An arginine on one helix of bacterial adenylate kinase offered a binder two things at once: a charged tip to pair with and a long stalk to lean on. It lay within the site covered by this 68-residue minibinder. All structures were modelled, and computation alone decided whether a change strengthened, weakened or maintained binding.

Target sequence: MKFVFLGPPGAGKGTQAARMAVRFNVQHASTGDMFRKAAAAGSELGRTVKDYLDSGRLVPDELTSRVVEELVLDAGDGYILDGYPRTLGQAEALAANLERRGLRLDGVVYFDLSDQEAVRRLTGRLVCSGCGRNYHREFMPPKATDVCDDCGAALRVRSDSAEDVVRQRLAVYHEMTEPLVRYYRDRGLLENVDASAAPDDVERATGALLERLARSEGDR

Starting binder: DDDDDDSPAARRRRRAQRKLQRVQDKMIEASGNEDVQYDAEFYDDLDDLLADPSTRRTALMMEYFYPD

Predicted starting complex, target first:
Amino acid sequence: MKFVFLGPPGAGKGTQAARMAVRFNVQHASTGDMFRKAAAAGSELGRTVKDYLDSGRLVPDELTSRVVEELVLDAGDGYILDGYPRTLGQAEALAANLERRGLRLDGVVYFDLSDQEAVRRLTGRLVCSGCGRNYHREFMPPKATDVCDDCGAALRVRSDSAEDVVRQRLAVYHEMTEPLVRYYRDRGLLENVDASAAPDDVERATGALLERLARSEGDR
Amino acid sequence: DDDDDDSPAARRRRRAQRKLQRVQDKMIEASGNEDVQYDAEFYDDLDDLLADPSTRRTALMMEYFYPD
Repeated sequence: MKFVFLGPPGAGKGTQAARMAVRFNVQHASTGDMFRKAAAAGSELGRTVKDYLDSGRLVPDELTSRVVEELVLDAGDGYILDGYPRTLGQAEALAANLERRGLRLDGVVYFDLSDQEAVRRLTGRLVCSGCGRNYHREFMPPKATDVCDDCGAALRVRSDSAEDVVRQRLAVYHEMTEPLVRYYRDRGLLENVDASAAPDDVERATGALLERLARSEGDR
Repeated sequence: DDDDDDSPAARRRRRAQRKLQRVQDKMIEASGNEDVQYDAEFYDDLDDLLADPSTRRTALMMEYFYPD
């Protein structure tokens, strides 16, 4: 079972990737975890990755693709890729690598969420000024308005600036992901999941989708 | 040792790089790990990076490349 998960910020993609990886006994290949592991290695690749991370610089596409190859693709097991590919160049590198191995993705799952819903989810976040505990006005509210349940300190929100930030995040997401979604759609790999549903419903829909796609590949 | 260590511009660049590093480190820690949550210090650093034109694009791209 070889899957890619895509979705805008606020879609809950990472949570679903972790749940499906456990359910189907495959690797949840998150980009941050892979970079952390690569940076800890004593190889030339690991040292190069570490230099980027220690300087607060983005890891270039070619290097990212080499990390994914070494830590995920070379293992020969099933996986859910979460955070890779994120560019057309990375998607093309992944496709070329799999083709050389006589393998293919079983699917690319797109967690579909409107901008309006993403804004609502991401702008309702609160954090305790005293202890750092996180809340959400709608999804995980404090017992008393704007007061931390644990320590009683004021909760803070980044209202207008936070929404403006969230909209910039969504703008970058759409700019960067549009060619990637088109690439996978054109190859018949793209499958949609409605991420606006309740989390348990999203989980059931995602699980059923992965079972169907894996059964079709297994028949080959 | 960088000869720019004492200049005001070099000090601003180093502070910006430390914020970028802290934000990236936390995003990497949280990636693929539901139990790790962002705290108030992370959001302060992120806000500062997004307000500063010299770091804004990099901070937005970090959010894109690291799973939420």

That arginine, target R169, paired with binder E63 and supported binder L60, both on helix 3. Binder helix 1 lay against target G32, R36 and L53, while helix 2 reached target V127 and R156. Each variant was built on the parent, meaning the best design up to that point. All replacements are in the binder.

## Variant 1

With L20->Q, A40->S and Y64->F, predicted binding was much weaker, and no reliable complex emerged. L20 and A40 had only grazed the target, whereas Y64 lay against target R86, Y173 and M176 and hydrogen-bonded to the R86 backbone. Phenylalanine lacks the hydroxyl, but that loss could not be separated from the other changes.

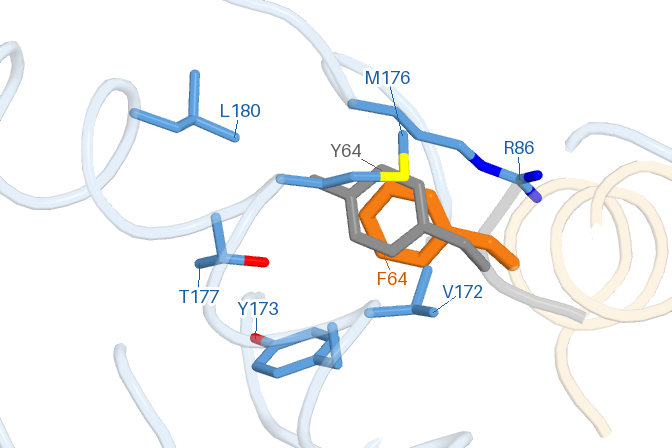
Y64->F near target R86, Y173 and M176, with the old side chain gray, the new one orange and target residues blue. In every panel, a dashed line is a polar contact in that particular model; only those that persist from model to model count as bonds in the text.

## Variant 2

A40->M with D47->E was expected to enhance affinity. On helix 2, methionine reached target V127, S129 and R156, where alanine had made only glancing contact. E47 formed a salt bridge with target R156 and touched S159, whereas D47 had no steady partner. Binder Y64 also gained a hydrogen bond to target T177. Longer side chains plausibly closed a gap, and both were carried forward in the new parent.

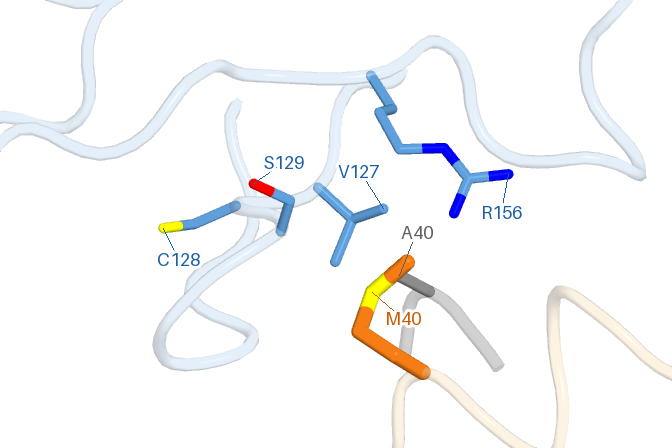
A40->M beside target V127, S129 and R156.

## Variant 3

M40->F, D44->N and Y66->I gave a much weaker predicted binder that could not be placed reliably. Asparagine removed the charge that paired D44 with target R156, and isoleucine removed the ring resting on target T31 and F35. A rigid phenylalanine may also have fitted less easily than methionine.

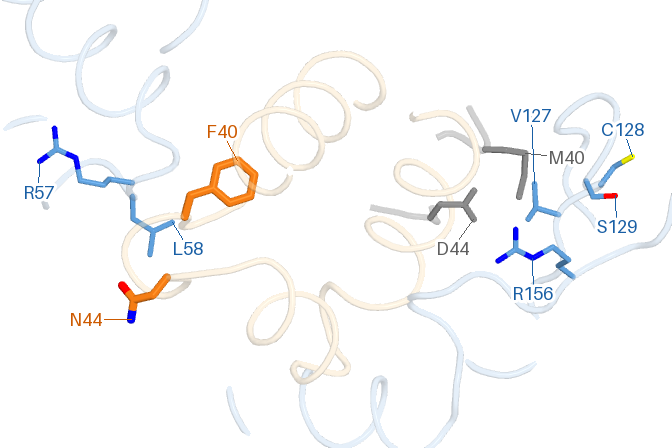
M40->F and D44->N overlaid on the parent's pose, near target V127, S129 and R156.

## Variant 4

I28->F and A30->G were expected to reduce affinity sharply, leaving the binding mode uncertain. I28 had nestled among target G32, F35, R36 and L53, while A30 only brushed R36. The ring may have crowded that patch, or glycine may have loosened the end of helix 1.

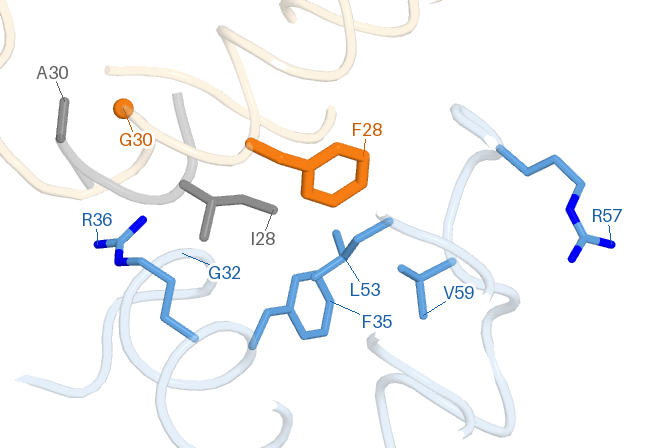
I28->F and A30->G near target G32, F35, R36 and L53.

## Variant 5

For Q17->M, I28->T and L46->R, predicted binding fell steeply and the model found no dependable arrangement. Q17 had been peripheral, and threonine offered less nonpolar surface to target F35 and L53. L46 had lain against target D160, but a potentially complementary arginine there did not rescue the combination.

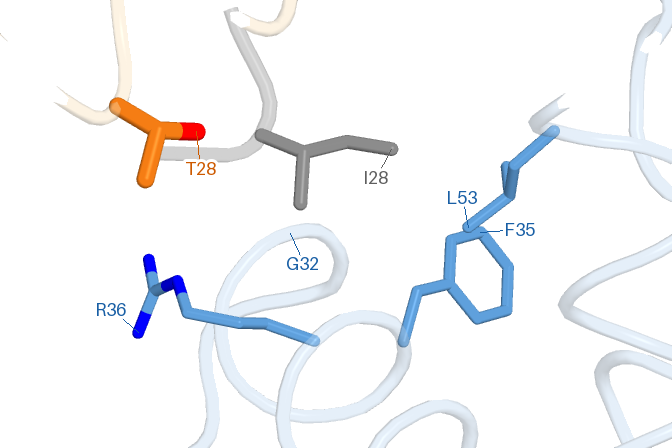
I28->T overlaid on the parent's pose, near target F35, R36 and L53.

## Variant 6

The variant carrying I28->V, Y64->P and F65->Y was expected to be a far weaker binder, with no trustworthy complex. Valine shortened the helix 1 contact, and tyrosine added a hydroxyl where F65 met target L58, R86 and T87. Proline was a natural suspect, since it removed the ring facing target Y173 and could distort helix 3.

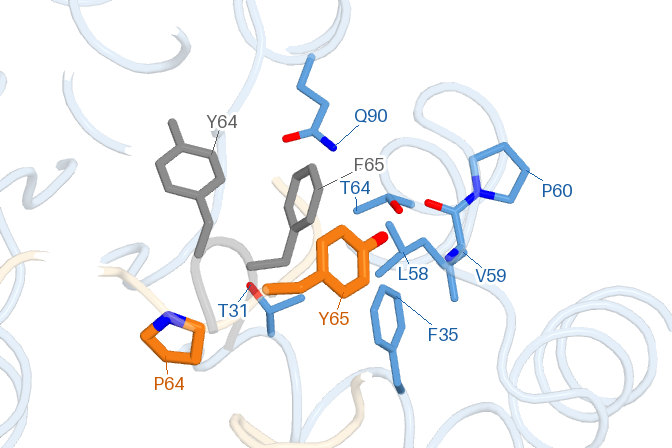
F65->Y and Y64->P overlaid on the parent's pose, near target T31, F35 and L58.

## Variant 7

Q21->E plus L46->F made predicted binding much weaker, and the binder's placement was unresolved. Q21 had rested on target D54, so glutamate may have introduced charge repulsion. Phenylalanine also added bulk where L46 met target D160.

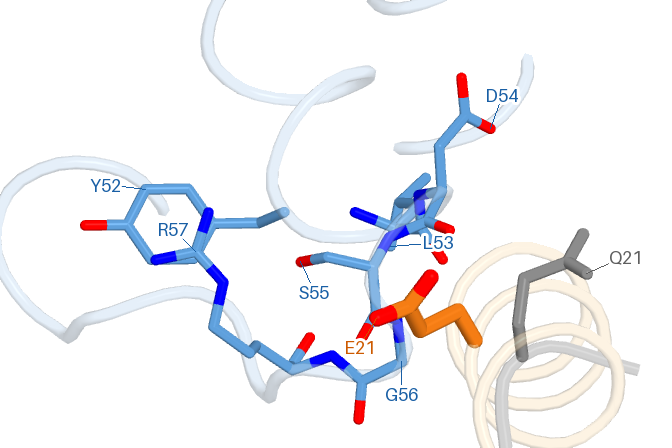
Q21->E overlaid on the parent's pose, near target L53, D54 and S55.

## Variant 8

E34->F and D44->E were expected to reduce affinity greatly, with no convincing complex. Loop residue E34 had only skimmed target T15, and the replacement at 44 kept the charge that paired with target R156. The parent's contacts did not readily explain so large a drop.

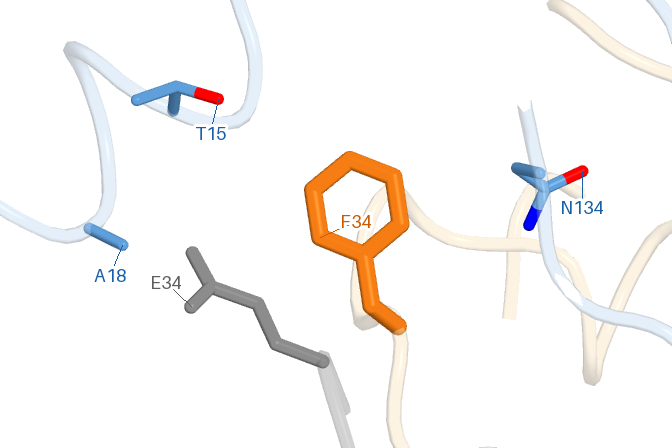
E34->F overlaid on the parent's pose, near target T15, A18 and N134.

## Variant 9

Combining L20->F with I28->D produced far weaker predicted binding and an uncertain structure. L20 had little contact beyond a brush with target G56. Aspartate put a charge beside target F35 and L53, probably a poor match despite nearby target R36.

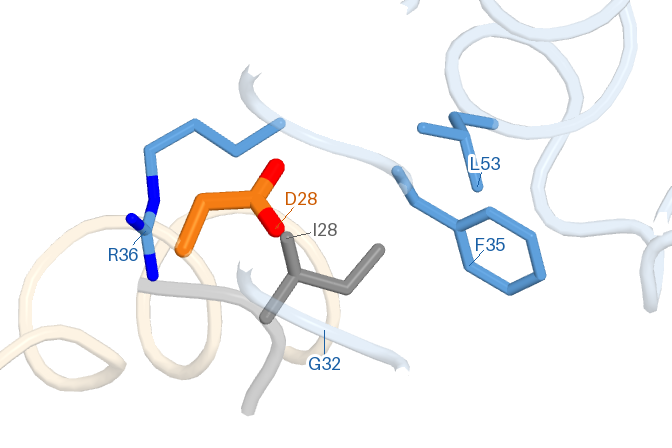
I28->D overlaid on the parent's pose, near target F35, R36 and L53.

## Variant 10

L20->Q, I28->W and Y43->W yielded a weaker predicted binder. W28 kept target F35 and L53 and the backbone hydrogen bond to R36, but stopped packing against G32 and R36. Q20 made no steady contact, and binder Q24 no longer rested on target L53. W43 preserved tyrosine's contacts and added packing against target S159. The cost therefore seemed to lie mainly along helix 1, though no replacement was tested alone.

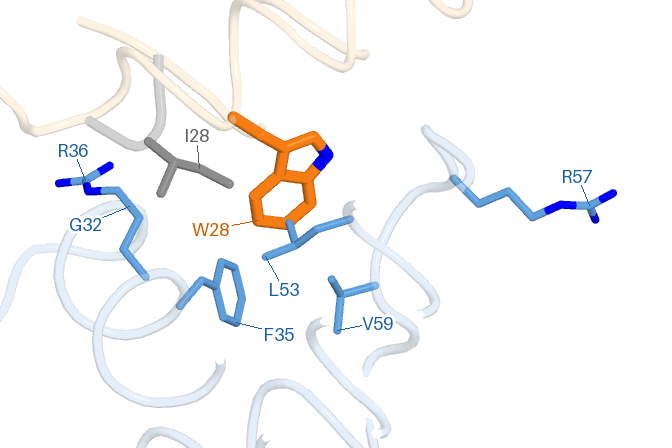
I28->W among target G32, F35, R36 and L53.

## Variant 11

After D6->S, I28->F and Y64->F, predicted binding was far weaker and no dependable complex formed. D6 had no lasting target contact. Both phenylalanines had appeared in earlier weakened variants, and either the added bulk near target L53 or the less polar ring near target T177 could have contributed.

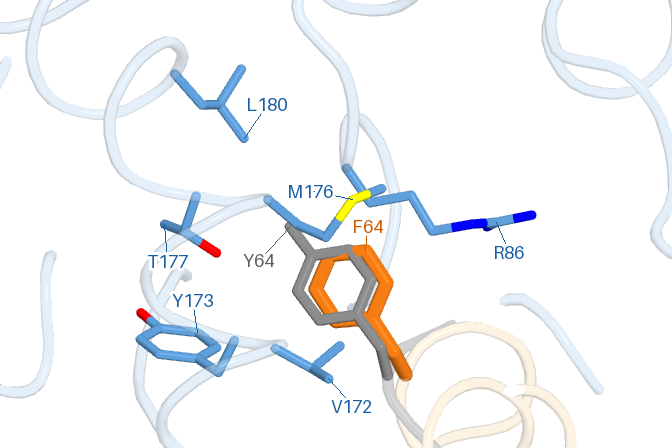
Y64->F near target R86, Y173, M176 and T177.

## Variant 12

M40->H, Y43->T and D44->Y were expected to reduce affinity severely, leaving the binder's position in doubt. Together they remade the face of helix 2, removing the flexible methionine, the ring against target V127 and R158, and an acid paired with target R156.

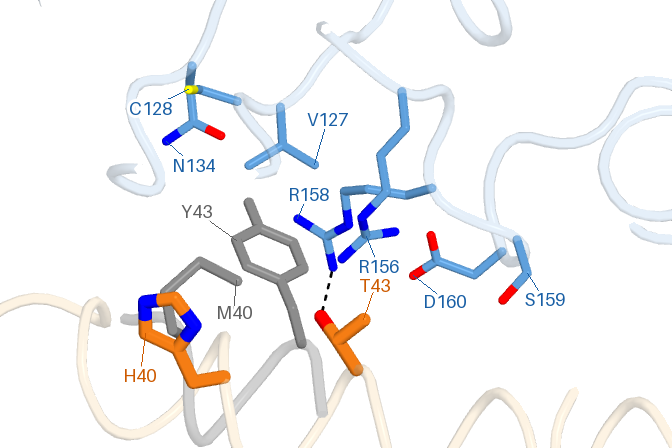
Y43->T and M40->H near target V127, R156 and R158.

## Variant 13

I28->D with G32->Y gave a much weaker predicted binder, without a credible complex. Aspartate again replaced the nonpolar contact with target F35 and L53. Binder G32 sat in a loop close to target H28 and S30, where tyrosine may have lacked room or restricted the turn.

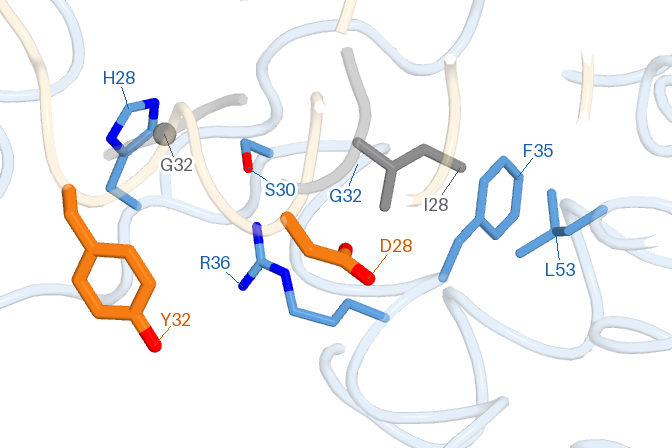
I28->D and G32->Y overlaid on the parent's pose, near target H28, S30, F35 and L53.

## Variant 14

Predicted binding with L20->Y and S31->V was much weaker, and the modelled placement was unreliable. S31 had donated a hydrogen bond to the backbone of target G32, which valine's side chain cannot do. Extra bulk at the lightly engaged position 20 may also have mattered.

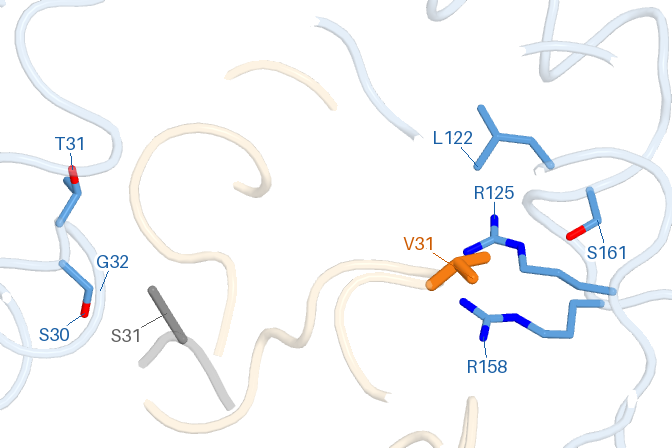
S31->V overlaid on the parent's pose, near target S30, T31 and G32.

## Variant 15

E29->M and R56->K were expected to lower affinity substantially, and no clear binding mode emerged. E29 had bonded to target R36 through its backbone, which methionine retains, and R56 had only grazed target Q168. These contacts left the result unexplained.

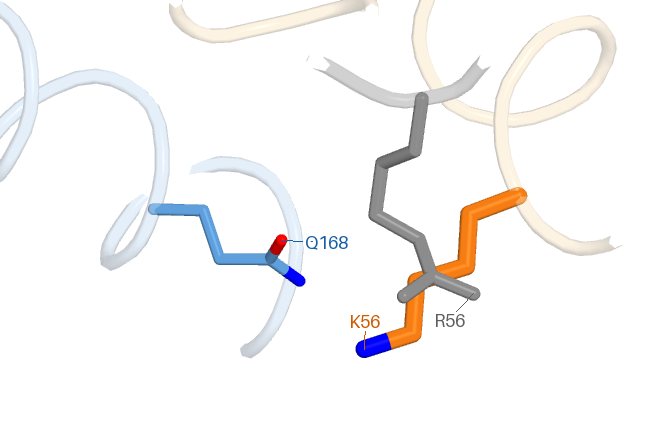
R56->K overlaid on the parent's pose, near target Q168.

## Variant 16

With M40->S, E47->H and T58->L, predicted binding was essentially unchanged. S40 lost methionine's contacts, and H47 gave up the salt bridge to target R156. Meanwhile, the new leucine on helix 3 settled against target L58, whereas threonine had only brushed target G56. That nonpolar contact may have offset the losses. The parent was retained.

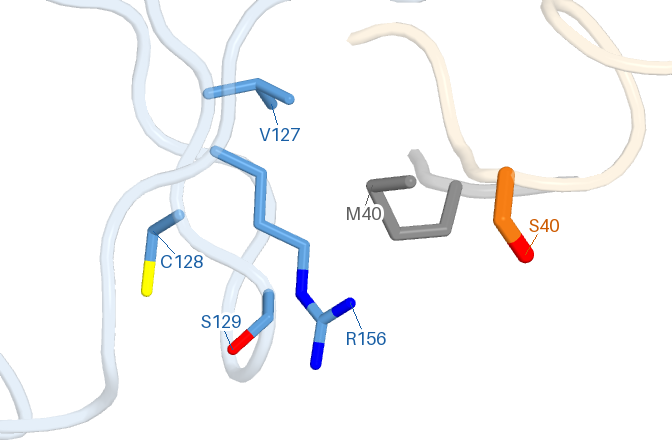
M40->S beside target V127, S129 and R156.

## Variant 17

Q24->M, D44->E and L60->F made for a far weaker predicted binder with no reliable placement. Methionine could not reproduce the hydrogen bond from Q24 to the backbone of target R57. Phenylalanine may have been too bulky against target Q168, R169 and V172, and the longer acid may have paired differently with target R156.

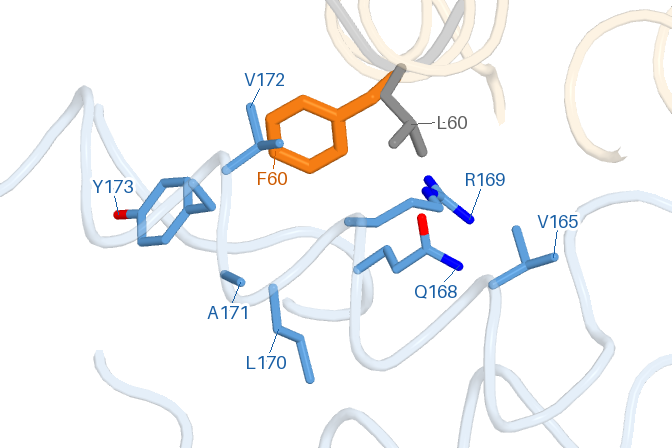
L60->F overlaid on the parent's pose, near target Q168, R169 and V172.

## Variant 18

Q37->H, Y43->W and Y64->H were expected to enhance affinity. H37 reached target G132, where glutamine had no steady contact. W43 kept target V127 and R158 and spread onto S159 and D160. H64 stayed against target V172, Y173 and M176 but lost tyrosine's hydrogen bonds to target R86 and T177, so those bonds were dispensable here. Binder L46, T58 and E63 gained contacts, while M40, E47 and F65 each lost one. Broader packing around target S159 and D160 may have tipped the balance, and all three replacements were kept.

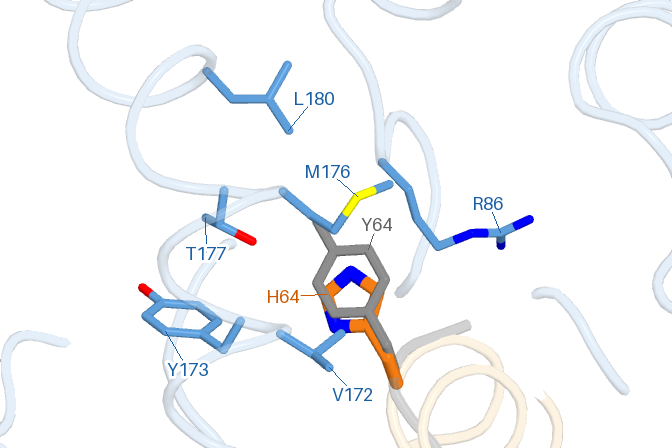
Y64->H near target V172, Y173 and M176.

## What the predictions favored

Variant 18 was the best design, carrying Q37->H, A40->M, Y43->W, D47->E and Y64->H. Its interface was modelled with confidence, and its predicted binding was much stronger than that of the starting design.

Final binder: DDDDDDSPAARRRRRAQRKLQRVQDKMIEASGNEDVHYDMEFWDDLEDLLADPSTRRTALMMEHFYPD

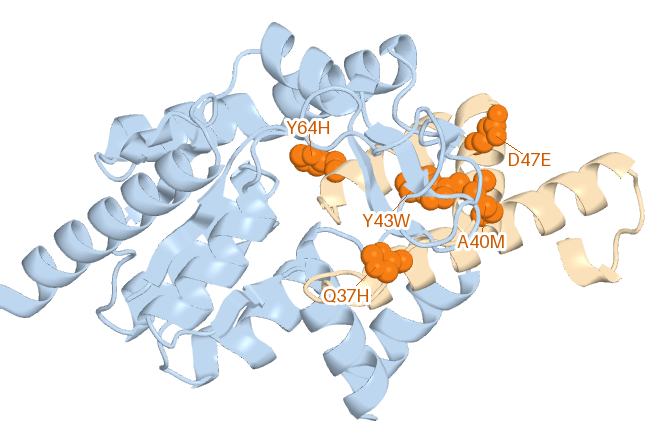
The final complex, with the target pale blue, the binder pale orange and side chains that differ from the start as orange spheres.

Because replacements always came in groups, preferences at single positions remained inferences. Around helix 1, the predictions favored isoleucine at 28 against target G32, R36 and L53, flanked by hydrogen-bonding Q24 and S31 and a neutral Q21 beside target D54. On helix 2, they favored a broad aromatic at 43 over target V127 and R158 to D160, with methionine at 40 useful but apparently replaceable.

Helix 3 combined nonpolar L60, M61, M62 and F65, which covered target R169, M176 and L58, with a polar ring at 64 against target Y173. Charges completed the interface: binder E63 paired with target R169, R57 with target E175, R56 with target D164, and D68 with target R125 and R158.

The predictions argued against combinations that replaced I28 or D44, put proline in helix 3, added an acid beside target D54, or removed the hydrogen-bonding side chains at 24 and 31. They favored preserving those features while extending contact from helix 2 and the loop before it.